# Designing a minibinder against bacteriohemerythrin

The target is bacteriohemerythrin from Candidatus Caldatribacterium.

Target sequence: MLEWSDRFATGIAEIDDQHKELFRQVNRLLEACSQGTGKTLLPEIFDFLGKYAVEHFATEERYMERYGYSGLAEHRKVHQEFVQTFLQFRQQAEAQGPGVHLVVQVNKVLVDWLKNHILKMDQEMGKFLQQALKG

Starting binder sequence: NEKKLRELYKLLRIVATVYREAKEDGDEDYKEILEEAFSLVDEEYIDLLKKLGKKVIKKFNKYSDPTLDSLDDAIFEALEEEAQ

In silico complex, binder last:
């Protein structure tokens, strides 16, 4: 399971709360896989990602824009690529129905992306924002 | 310890359930699906999970009409053998 720890914290409460919600949804899908209900939950996960992840990315980008973080353009690119990936998965599910292979792929992409993005890009953003908010 | 055993049990259940659903769907790429499922877990357990997962699947394939109860029995037996 994907367990939250302080190493994921950016130090920006709004962003960290949103990251915790993303972790919760990934764990819901992993638990559903354990119970044999992953295919049933997958449409709900797509609905969550289509709304909540986009709102979360907008939150991060507003902080970066307001305080002039130099990594904004790179963050936008990575965020757009993630959205494209999940639009393709949603399209596949609509065309062919959700199969177990798609459930596993969605889980893997979510886990890998969240870990890599949060631990690398969002940590650097968080260090900058913490300093900017003090000043 | 007991926390690690509970986590390993949950991971084995995910692997075995994914295998069952792939087989029911007629998905010929279930080996690739299983490899991706193993990568969802912590690296600390990955070698042990692969070993036990193979045991669980072999036991599961002996059932003509496998249920969640028979899956849990196969997992419990594999874990008992490893704990010895």
């Amino acid at each position: 399971m994907l367990e939250w720890s302080d190493r994921f914290a950016t130090g920006i409460a709004e962003i960290d709360d949103q990251h915790k919600e993303l972790f919760r949804q990934v764990n819901r899908l992993l638990e559903a896989c354990s119970q044999g209900t992953g295919k049933t939950l997958l449409p709900e996960i797509f609905d969550f990602l289509g709304k909540y992840a986009v709102e979360h990315f907008a939150t991060e980008e507003r902080y970066m824009e307001r305080y002039g973080y130099s990594g904004l353009a790179e963050h936008r690119k990575v965020h757009q690529e993630f959205v494209q990936t999940f639009l393709q998965f949603r399209q596949q599910a609509e065309a062919q129905g959700p199969g177990v292979h798609l459930v596993v792929q969605v889980n893997k992409v979510l886990v890998d992306w969240l870990k890599n993005h949060i631990l690398k890009m969002d940590q650097e953003m968080g260090k900058f924002l913490q300093q900017a908010l003090k000043g | 310890n007991e926390k690690k055993l509970r986590e390993l049990y949950k991971l084995l259940r995910i692997v075995a359930t994914v295998y069952r659903e792939a087989k029911e769907d007629g998905d010929e790429d279930y080996k690739e699906i299983l490899e991706e499922a193993f990568s969802l877990v912590d690296e600390e357990y990955i070698d042990l999970l692969k070993k036990l997962g193979k045991k669980v699947i072999k036991k599961f394939n002996k059932y003509s009409d496998p249920t969640l109860d028979s899956l849990d029995d196969a997992i419990f037996e594999a874990l008992e053998e490893e704990a010895q």

Every structure and binding outcome here comes from computation, and none has been measured.

## 1. Is the interaction with the target likely to be reinforced by R13K+D25Q?

No, it is likely undermined. In the binder's first helix, Arg13 becomes lysine, keeping its positive charge, and Asp25 becomes a neutral glutamine. Neither this variant nor the starting sequence can be placed reliably on the target, so no contact explains the decline. The starting sequence remains the working design.

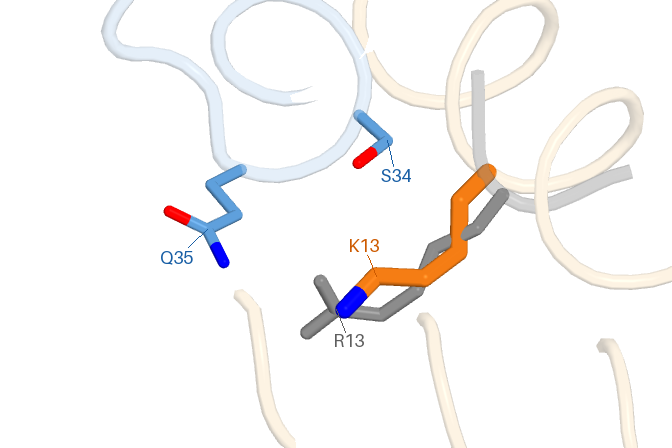
R13K near target Ser34 and Gln35, with the old side chain gray, the new one orange and target residues blue, as in all the close-ups. The close-ups each come from a single predicted structure, whose polar contacts are dashed; the text goes by what most predictions agree on, which may be fewer bonds.

## 2. Does D25Q+S39E bring about stronger predicted binding than the working design?

No, predicted binding weakens. The binder loses a negative charge at position 25 and gains one at position 39, in its second helix. Both variants so far remove the charge of Asp25, which may matter, but each has another mutation and an uncertain placement.

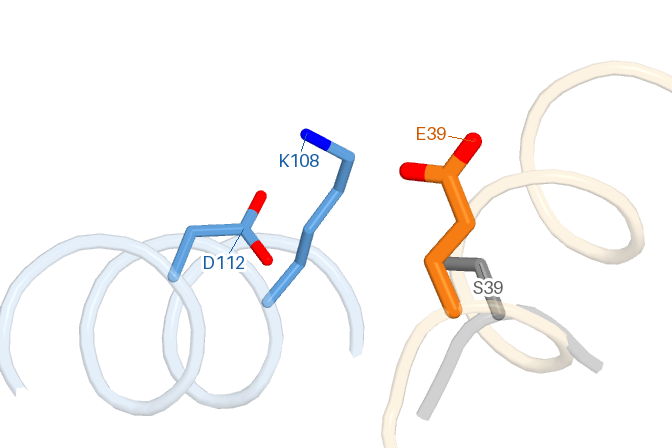
S39E with target Lys108 and Asp112.

## 3. Is the E7D+D25E+I33K+L40P variant expected to hold on to the target more tightly?

Seemingly not; its predicted grip loosens. Two acidic side chains change length in the binder's first helix, while the second helix loses hydrophobic Ile33 and Leu40. Proline tends to break helices, making L40P a plausible culprit, though there are four mutations and no dependable docking to separate them.

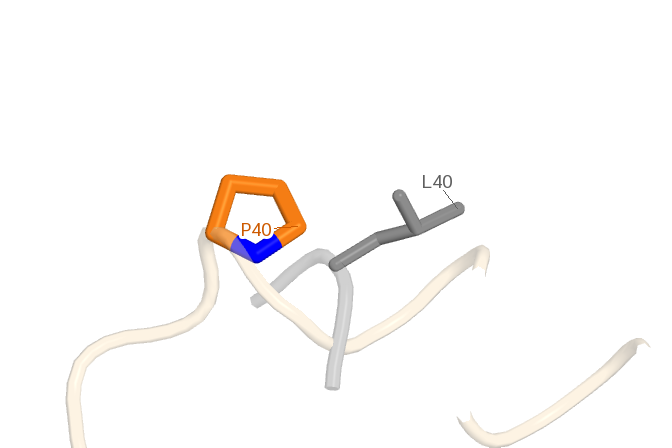
L40P, with the old binder overlaid on the new pose and no target residue near enough to draw.

## 4. Is E21K+I33T predicted to enhance affinity, reduce it or leave it unchanged?

It is predicted to reduce affinity. Binder position 21, in the first helix, flips from negative to positive, and position 33 takes a smaller, polar threonine that is less suited to helices. The binding geometry is still unresolved, so the cause is open.

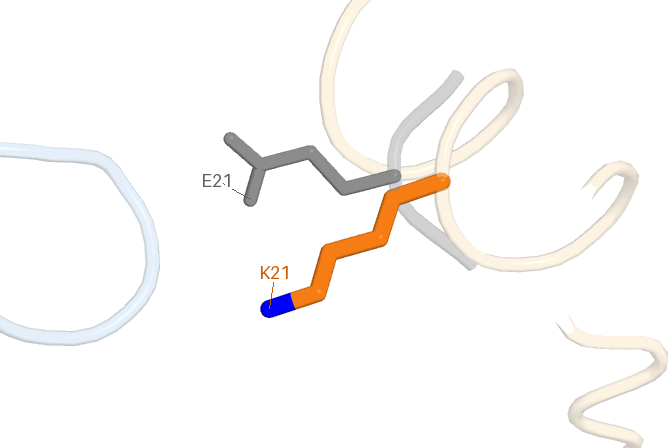
E21K, with the old binder overlaid on the new pose and no target residue within drawing range.

## 5. Is the E36H+L40Q variant predicted to be a stronger binder than the working design?

No, it is predicted to be weaker. These mutations lie a turn apart on the binder's second helix, removing a negative charge and a hydrophobic side chain. Losing Leu40 has now twice accompanied a decline, although no trustworthy contacts show why.

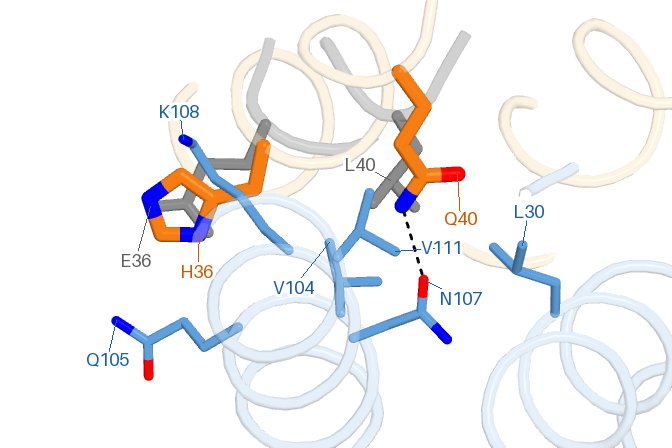
L40Q and E36H with target Leu30, Val104, Gln105, Asn107, Lys108 and Val111.

## 6. Would you keep the E7D+E21R variant or drop it?

Drop it; predicted binding suffers. In the binder's first helix, Glu7 shortens and Glu21 again becomes positive. That charge reversal may be unfavorable, but E7D has also appeared in a weaker variant, and the placement remains too uncertain to decide.

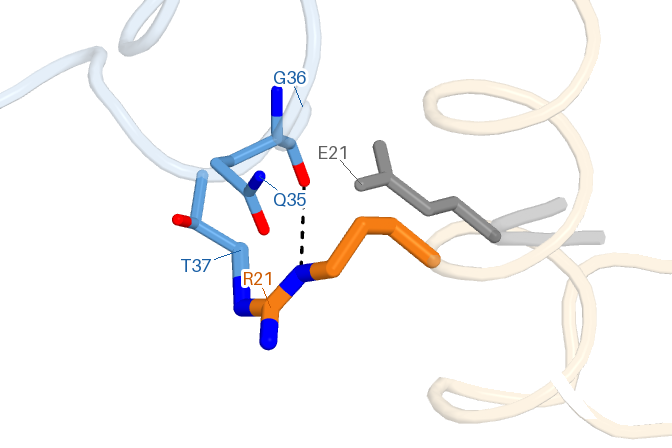
E21R near target Gln35, Gly36 and Thr37, with the old binder overlaid on the new pose.

## 7. Is the interaction with the target likely to be reinforced by E21D+L49V?

Yes, it is likely reinforced, and this becomes the working design. The binder now has a credible position on the target. Its Asp21 keeps the negative charge on a shorter side chain and grazes target Gly36 and Val100. Its Val49, in the third helix, makes no lasting contact. A better fit at position 21 or altered internal packing could be responsible; these sparse contacts do not say which.

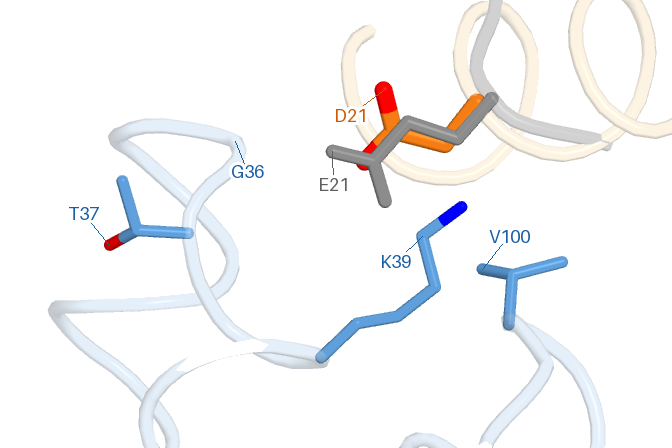
E21D with target Gly36, Thr37, Lys39 and Val100.

## 8. Does L11E+T67D bring about stronger predicted binding than the working design?

No, predicted binding is about the same. Binder Leu11, in the first helix, only brushes target Met1, whereas glutamate there hydrogen-bonds to the Met1 backbone. However, binder Glu7 loses its own bond to that backbone, and binder Asp42 loses a salt bridge with target Lys115. Loop position 67 stays out of the interface. The gain and losses may cancel, and neither mutation is kept.

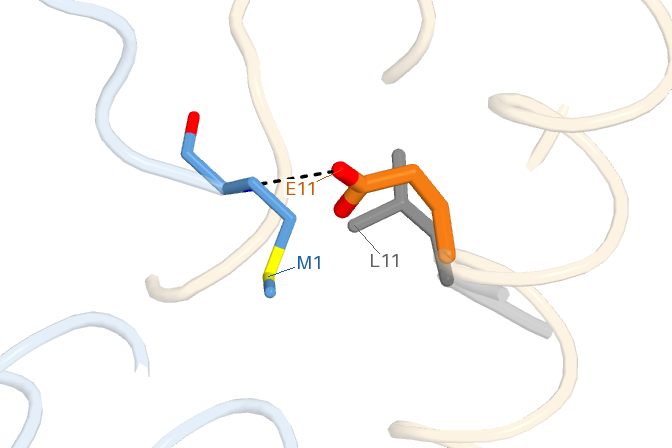
L11E beside target Met1.

## 9. Is the L11K+E24A+S39K+P66K variant expected to hold on to the target more tightly?

Seemingly yes; predicted binding improves, and all four mutations enter the working design. They do little directly. Binder position 11 gives up its light touch on target Met1, positions 24 and 66 remain clear of the target, and Lys39 only skims target Lys108, against which Ser39 had rested.

Elsewhere, binder Glu43 gains a salt bridge with target Lys108, despite also nearing the like-charged Asp112, and binder Leu68 settles against target Gln35. These gains may outweigh the loss of hydrogen bonds from binder Glu7 and Asp27 to target Met1 and His101, and of packing between binder Leu40 and target Val104. No single mutation can be credited.

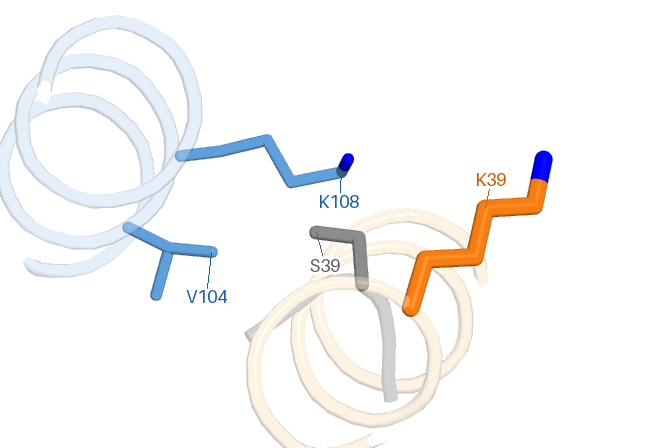
S39K with target Val104 and Lys108.

## 10. Is V15A predicted to enhance affinity, reduce it or leave it unchanged?

It is predicted to enhance affinity and joins the working design. Binder position 15, in the first helix, has no persistent target contact with either side chain. Yet binder Val18 now meets target Cys33 and binder Leu40 meets target Val111, while binder Arg13 loses a hydrogen bond to the backbone of target Ser34. Alanine is smaller than valine and favors helices, so it may let the binder seat its hydrophobic residues better.

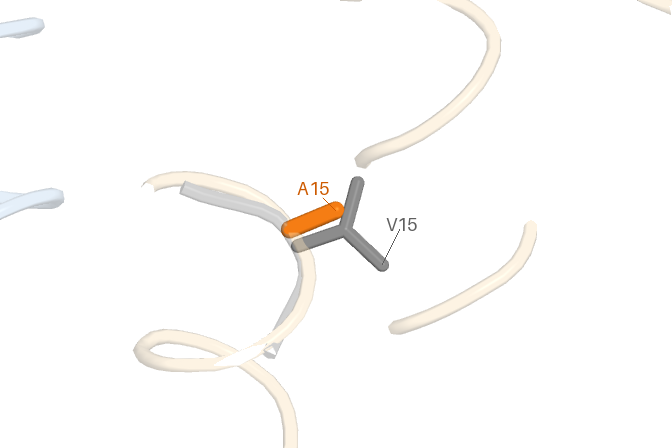
V15A, with no target residue close enough to show.

## 11. Is the V18L+E36K variant predicted to be a stronger binder than the working design?

No, it is predicted to be weaker. Binder Leu18 lies against the same target residues as valine did: Cys33, Val100 and Val104. Binder Glu36, however, hydrogen-bonds to target His101, and lysine only grazes His101 and Val104. Lysine cannot accept a hydrogen bond as a carboxylate does, which is the more visible explanation, though the larger leucine may also cost something.

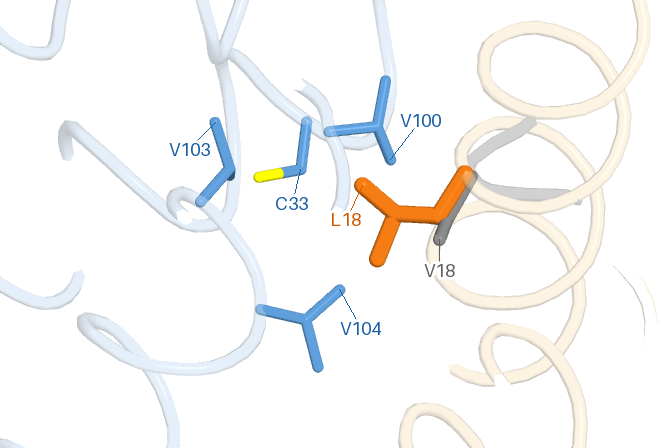
V18L with target Cys33, Val100, Val103 and Val104.

## 12. Would you keep the R13H+I14Y+T17Q+E36L variant or drop it?

Drop it; predicted binding suffers badly, and the variant has no reliable placement. In the working design, binder Arg13 brushes target Ser34 and Gln35, Ile14 rests on target Met1, Leu30 and Ser34, and Thr17 hydrogen-bonds to the Ser34 backbone. Bulkier tyrosine and glutamine may crowd this close fit, while leucine cannot reproduce the bond from binder Glu36 to target His101. Any of the four could contribute.

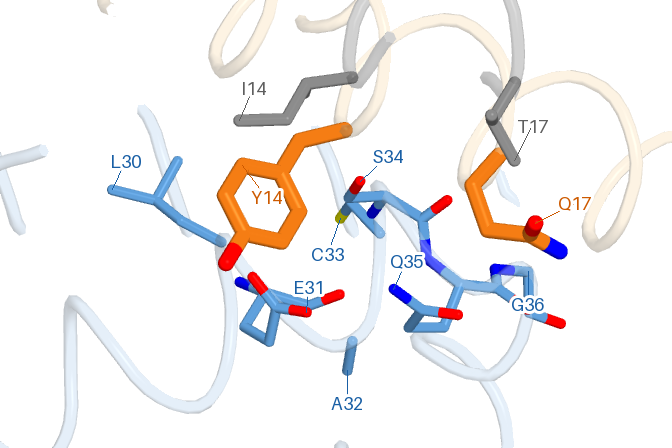
I14Y and T17Q beside target residues Leu30 through Gly36, with the variant overlaid on the earlier design's pose.

## 13. Is the interaction with the target likely to be reinforced by I14L+I33Q?

No, it is likely undermined severely, and the docking becomes uncertain. Leucine keeps binder position 14 hydrophobic but changes the shape presented to target Met1, Leu30 and Ser34. Glutamine puts a polar group where binder Ile33 lay against the ring of target His101. Either change could spoil the packing.

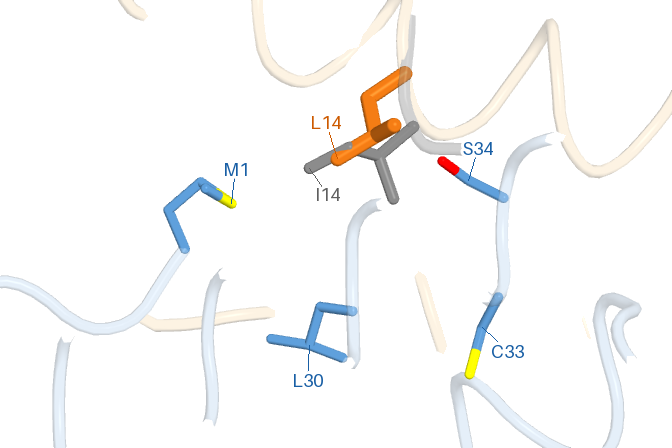
I14L with target Met1, Leu30, Cys33 and Ser34.

## 14. Does I33H+A37V bring about stronger predicted binding than the working design?

No, predicted binding weakens sharply, leaving no dependable binding geometry. Binder Ile33 is again replaced by something more polar opposite target His101. One turn along, binder Ala37 just reaches target Val104, and a branched valine may be too wide for that gap. The two effects cannot be separated.

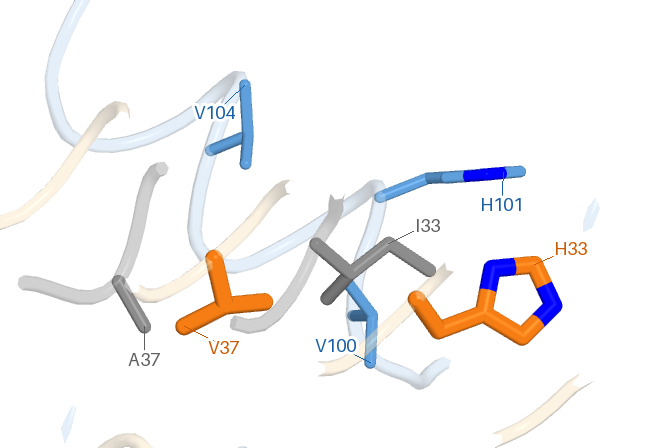
I33H and A37V with target Val100, His101 and Val104.

## 15. Is the L5I+A16I variant expected to hold on to the target more tightly?

Seemingly yes; predicted binding improves, and the working design takes both mutations. Neither position in the binder's first helix contacts the target consistently, before or after. Binder Arg13, though, regains its hydrogen bond to the backbone of target Ser34 and nestles against that residue. One or both isoleucines may adjust how the helix sits, an indirect effect the contacts can only suggest.

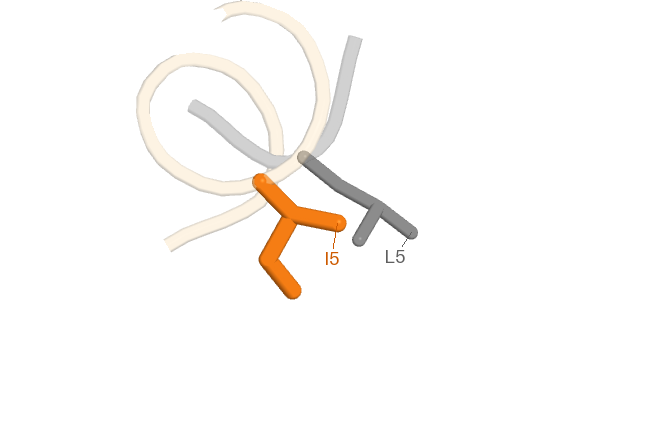
L5I, with no target residue near enough to appear.

## 16. Is A22E predicted to enhance affinity, reduce it or leave it unchanged?

It is predicted to reduce affinity greatly. Binder Ala22, in the first helix, sits against target Val100, and with glutamate there the binder can no longer be positioned reliably. This lone mutation accounts for the result. Probably a long, charged side chain does not suit a close hydrophobic contact made by a methyl group.

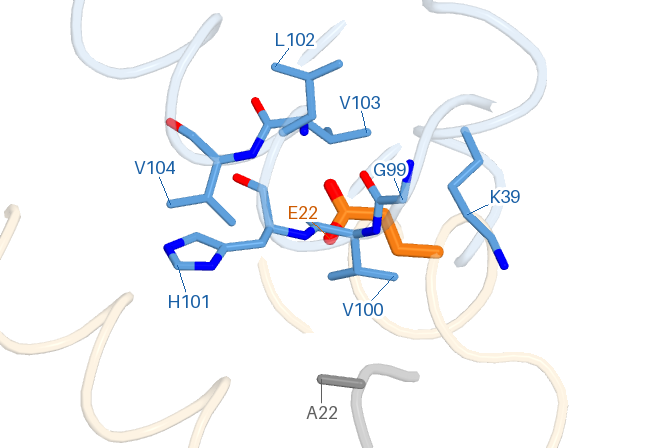
A22E near target Lys39 and Gly99 through Val104, with the variant overlaid on the earlier design's pose.

## 17. Is the A22L+E43D variant predicted to be a stronger binder than the working design?

No, it is predicted to be far weaker. The binder shifts, its Leu22 misses target Val100, and the shorter Asp43 in its loop lacks the salt bridge with target Lys108. Binder Ile14 also parts from target Leu30, and binder Val18 from target Cys33 and Val100. Taken with A22E, this suggests that position 22 has little room even for a hydrophobic replacement, although E43D may share the blame.

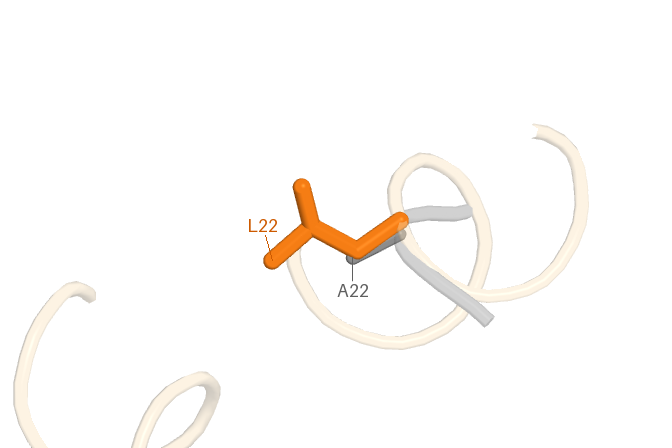
A22L, with the old binder overlaid on the new pose and no target residue close enough to draw.

## 18. Would you keep the I14T+D21H+A22S+L68S variant or drop it?

Drop it; predicted binding falls steeply, and its placement is unreliable. Polar residues replace three nonpolar contacts: binder Ile14 on target Leu30 and Ser34, binder Ala22 on target Val100, and binder Leu68, in the fourth helix, on target Gln35. Histidine also replaces binder Asp21 beside target Gly36 and Val100. Lost hydrophobic packing is a reasonable inference, with no one mutation singled out.

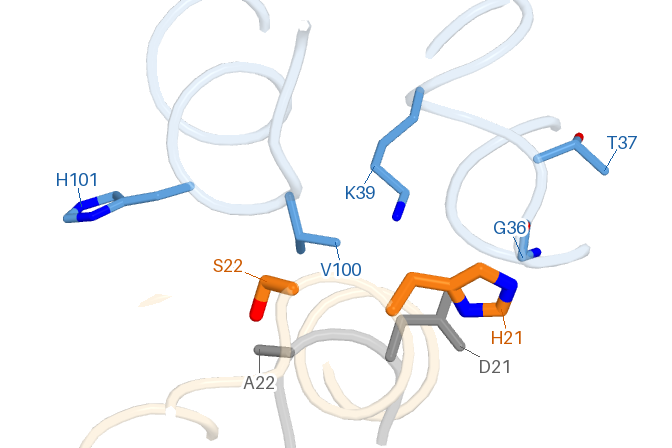
D21H and A22S near target Gly36, Thr37, Lys39, Val100 and His101, with the variant overlaid on the earlier design's pose.

## 19. Is the interaction with the target likely to be reinforced by L40I+E43Q?

No, it is likely undermined. Binder Leu40 spans target Leu30, Asn107, Lys108 and Val111; isoleucine keeps Asn107 and Lys108 but trades the other two for Val104. Binder Gln43 escapes the like charge of target Asp112, but forfeits the Lys108 salt bridge and leans on target Lys115. Binder Val18 also leaves target Val100 and Val104, and binder Glu36 loses its hydrogen bond to target His101 while gaining contact with Lys108. The losses seem to dominate, so the working design stands.

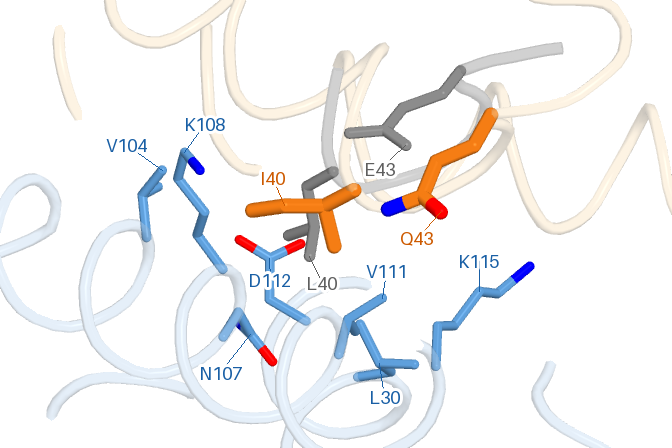
L40I and E43Q with target Leu30, Val104, Asn107, Lys108, Val111, Asp112 and Lys115.

## What does this target want from a binder?

The best design overall is variant 15, carrying L5I+L11K+V15A+A16I+E21D+E24A+S39K+L49V+P66K. It is predicted to bind far better than the starting sequence, with a well-defined modelled interface.

Final binder sequence: NEKKIRELYKKLRIAITVYRDAKADGDEDYKEILEEAFKLVDEEYIDLVKKLGKKVIKKFNKYSDKTLDSLDDAIFEALEEEAQ

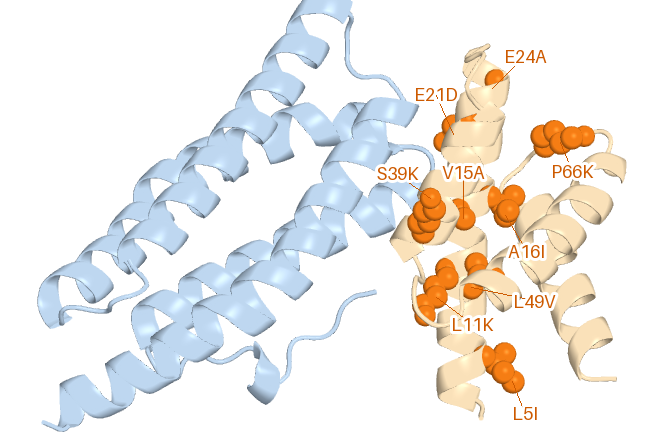
The whole final complex, with the target pale blue, the binder pale orange and side chains that differ from the start as orange spheres.

The predictions favor a close-fitting hydrophobic center on the binder's first two helices. Binder Ile14 covers target Leu30 and Ser34, Val18 covers Cys33, Val100 and Val104, and a small Ala22 meets Val100. Binder Ile33 rests on target His101, while Leu40 spans target Leu30, Asn107, Lys108 and Val111. Binder Leu68 adds packing against target Gln35.

Around that center, they favor hydrogen-bonding and acidic side chains. Binder Arg13 and Thr17 bond to the backbone of target Ser34, Glu7 to the backbone of target Met1, and Glu36 to target His101. Binder Asp25 and Glu43 form salt bridges with target Lys39 and Lys108, respectively.

The predictions disfavor bulk or charge at binder position 22, polar replacements for the hydrophobic contacts, and removing or resizing those acidic side chains. Even swaps between leucine and isoleucine at positions 14 and 40 appear in weaker variants. Of these cautions, only A22E was tested alone. The predicted gains came with mutations that make little or no target contact, so the favored approach is to preserve the contacting side chains and vary the residues that support them.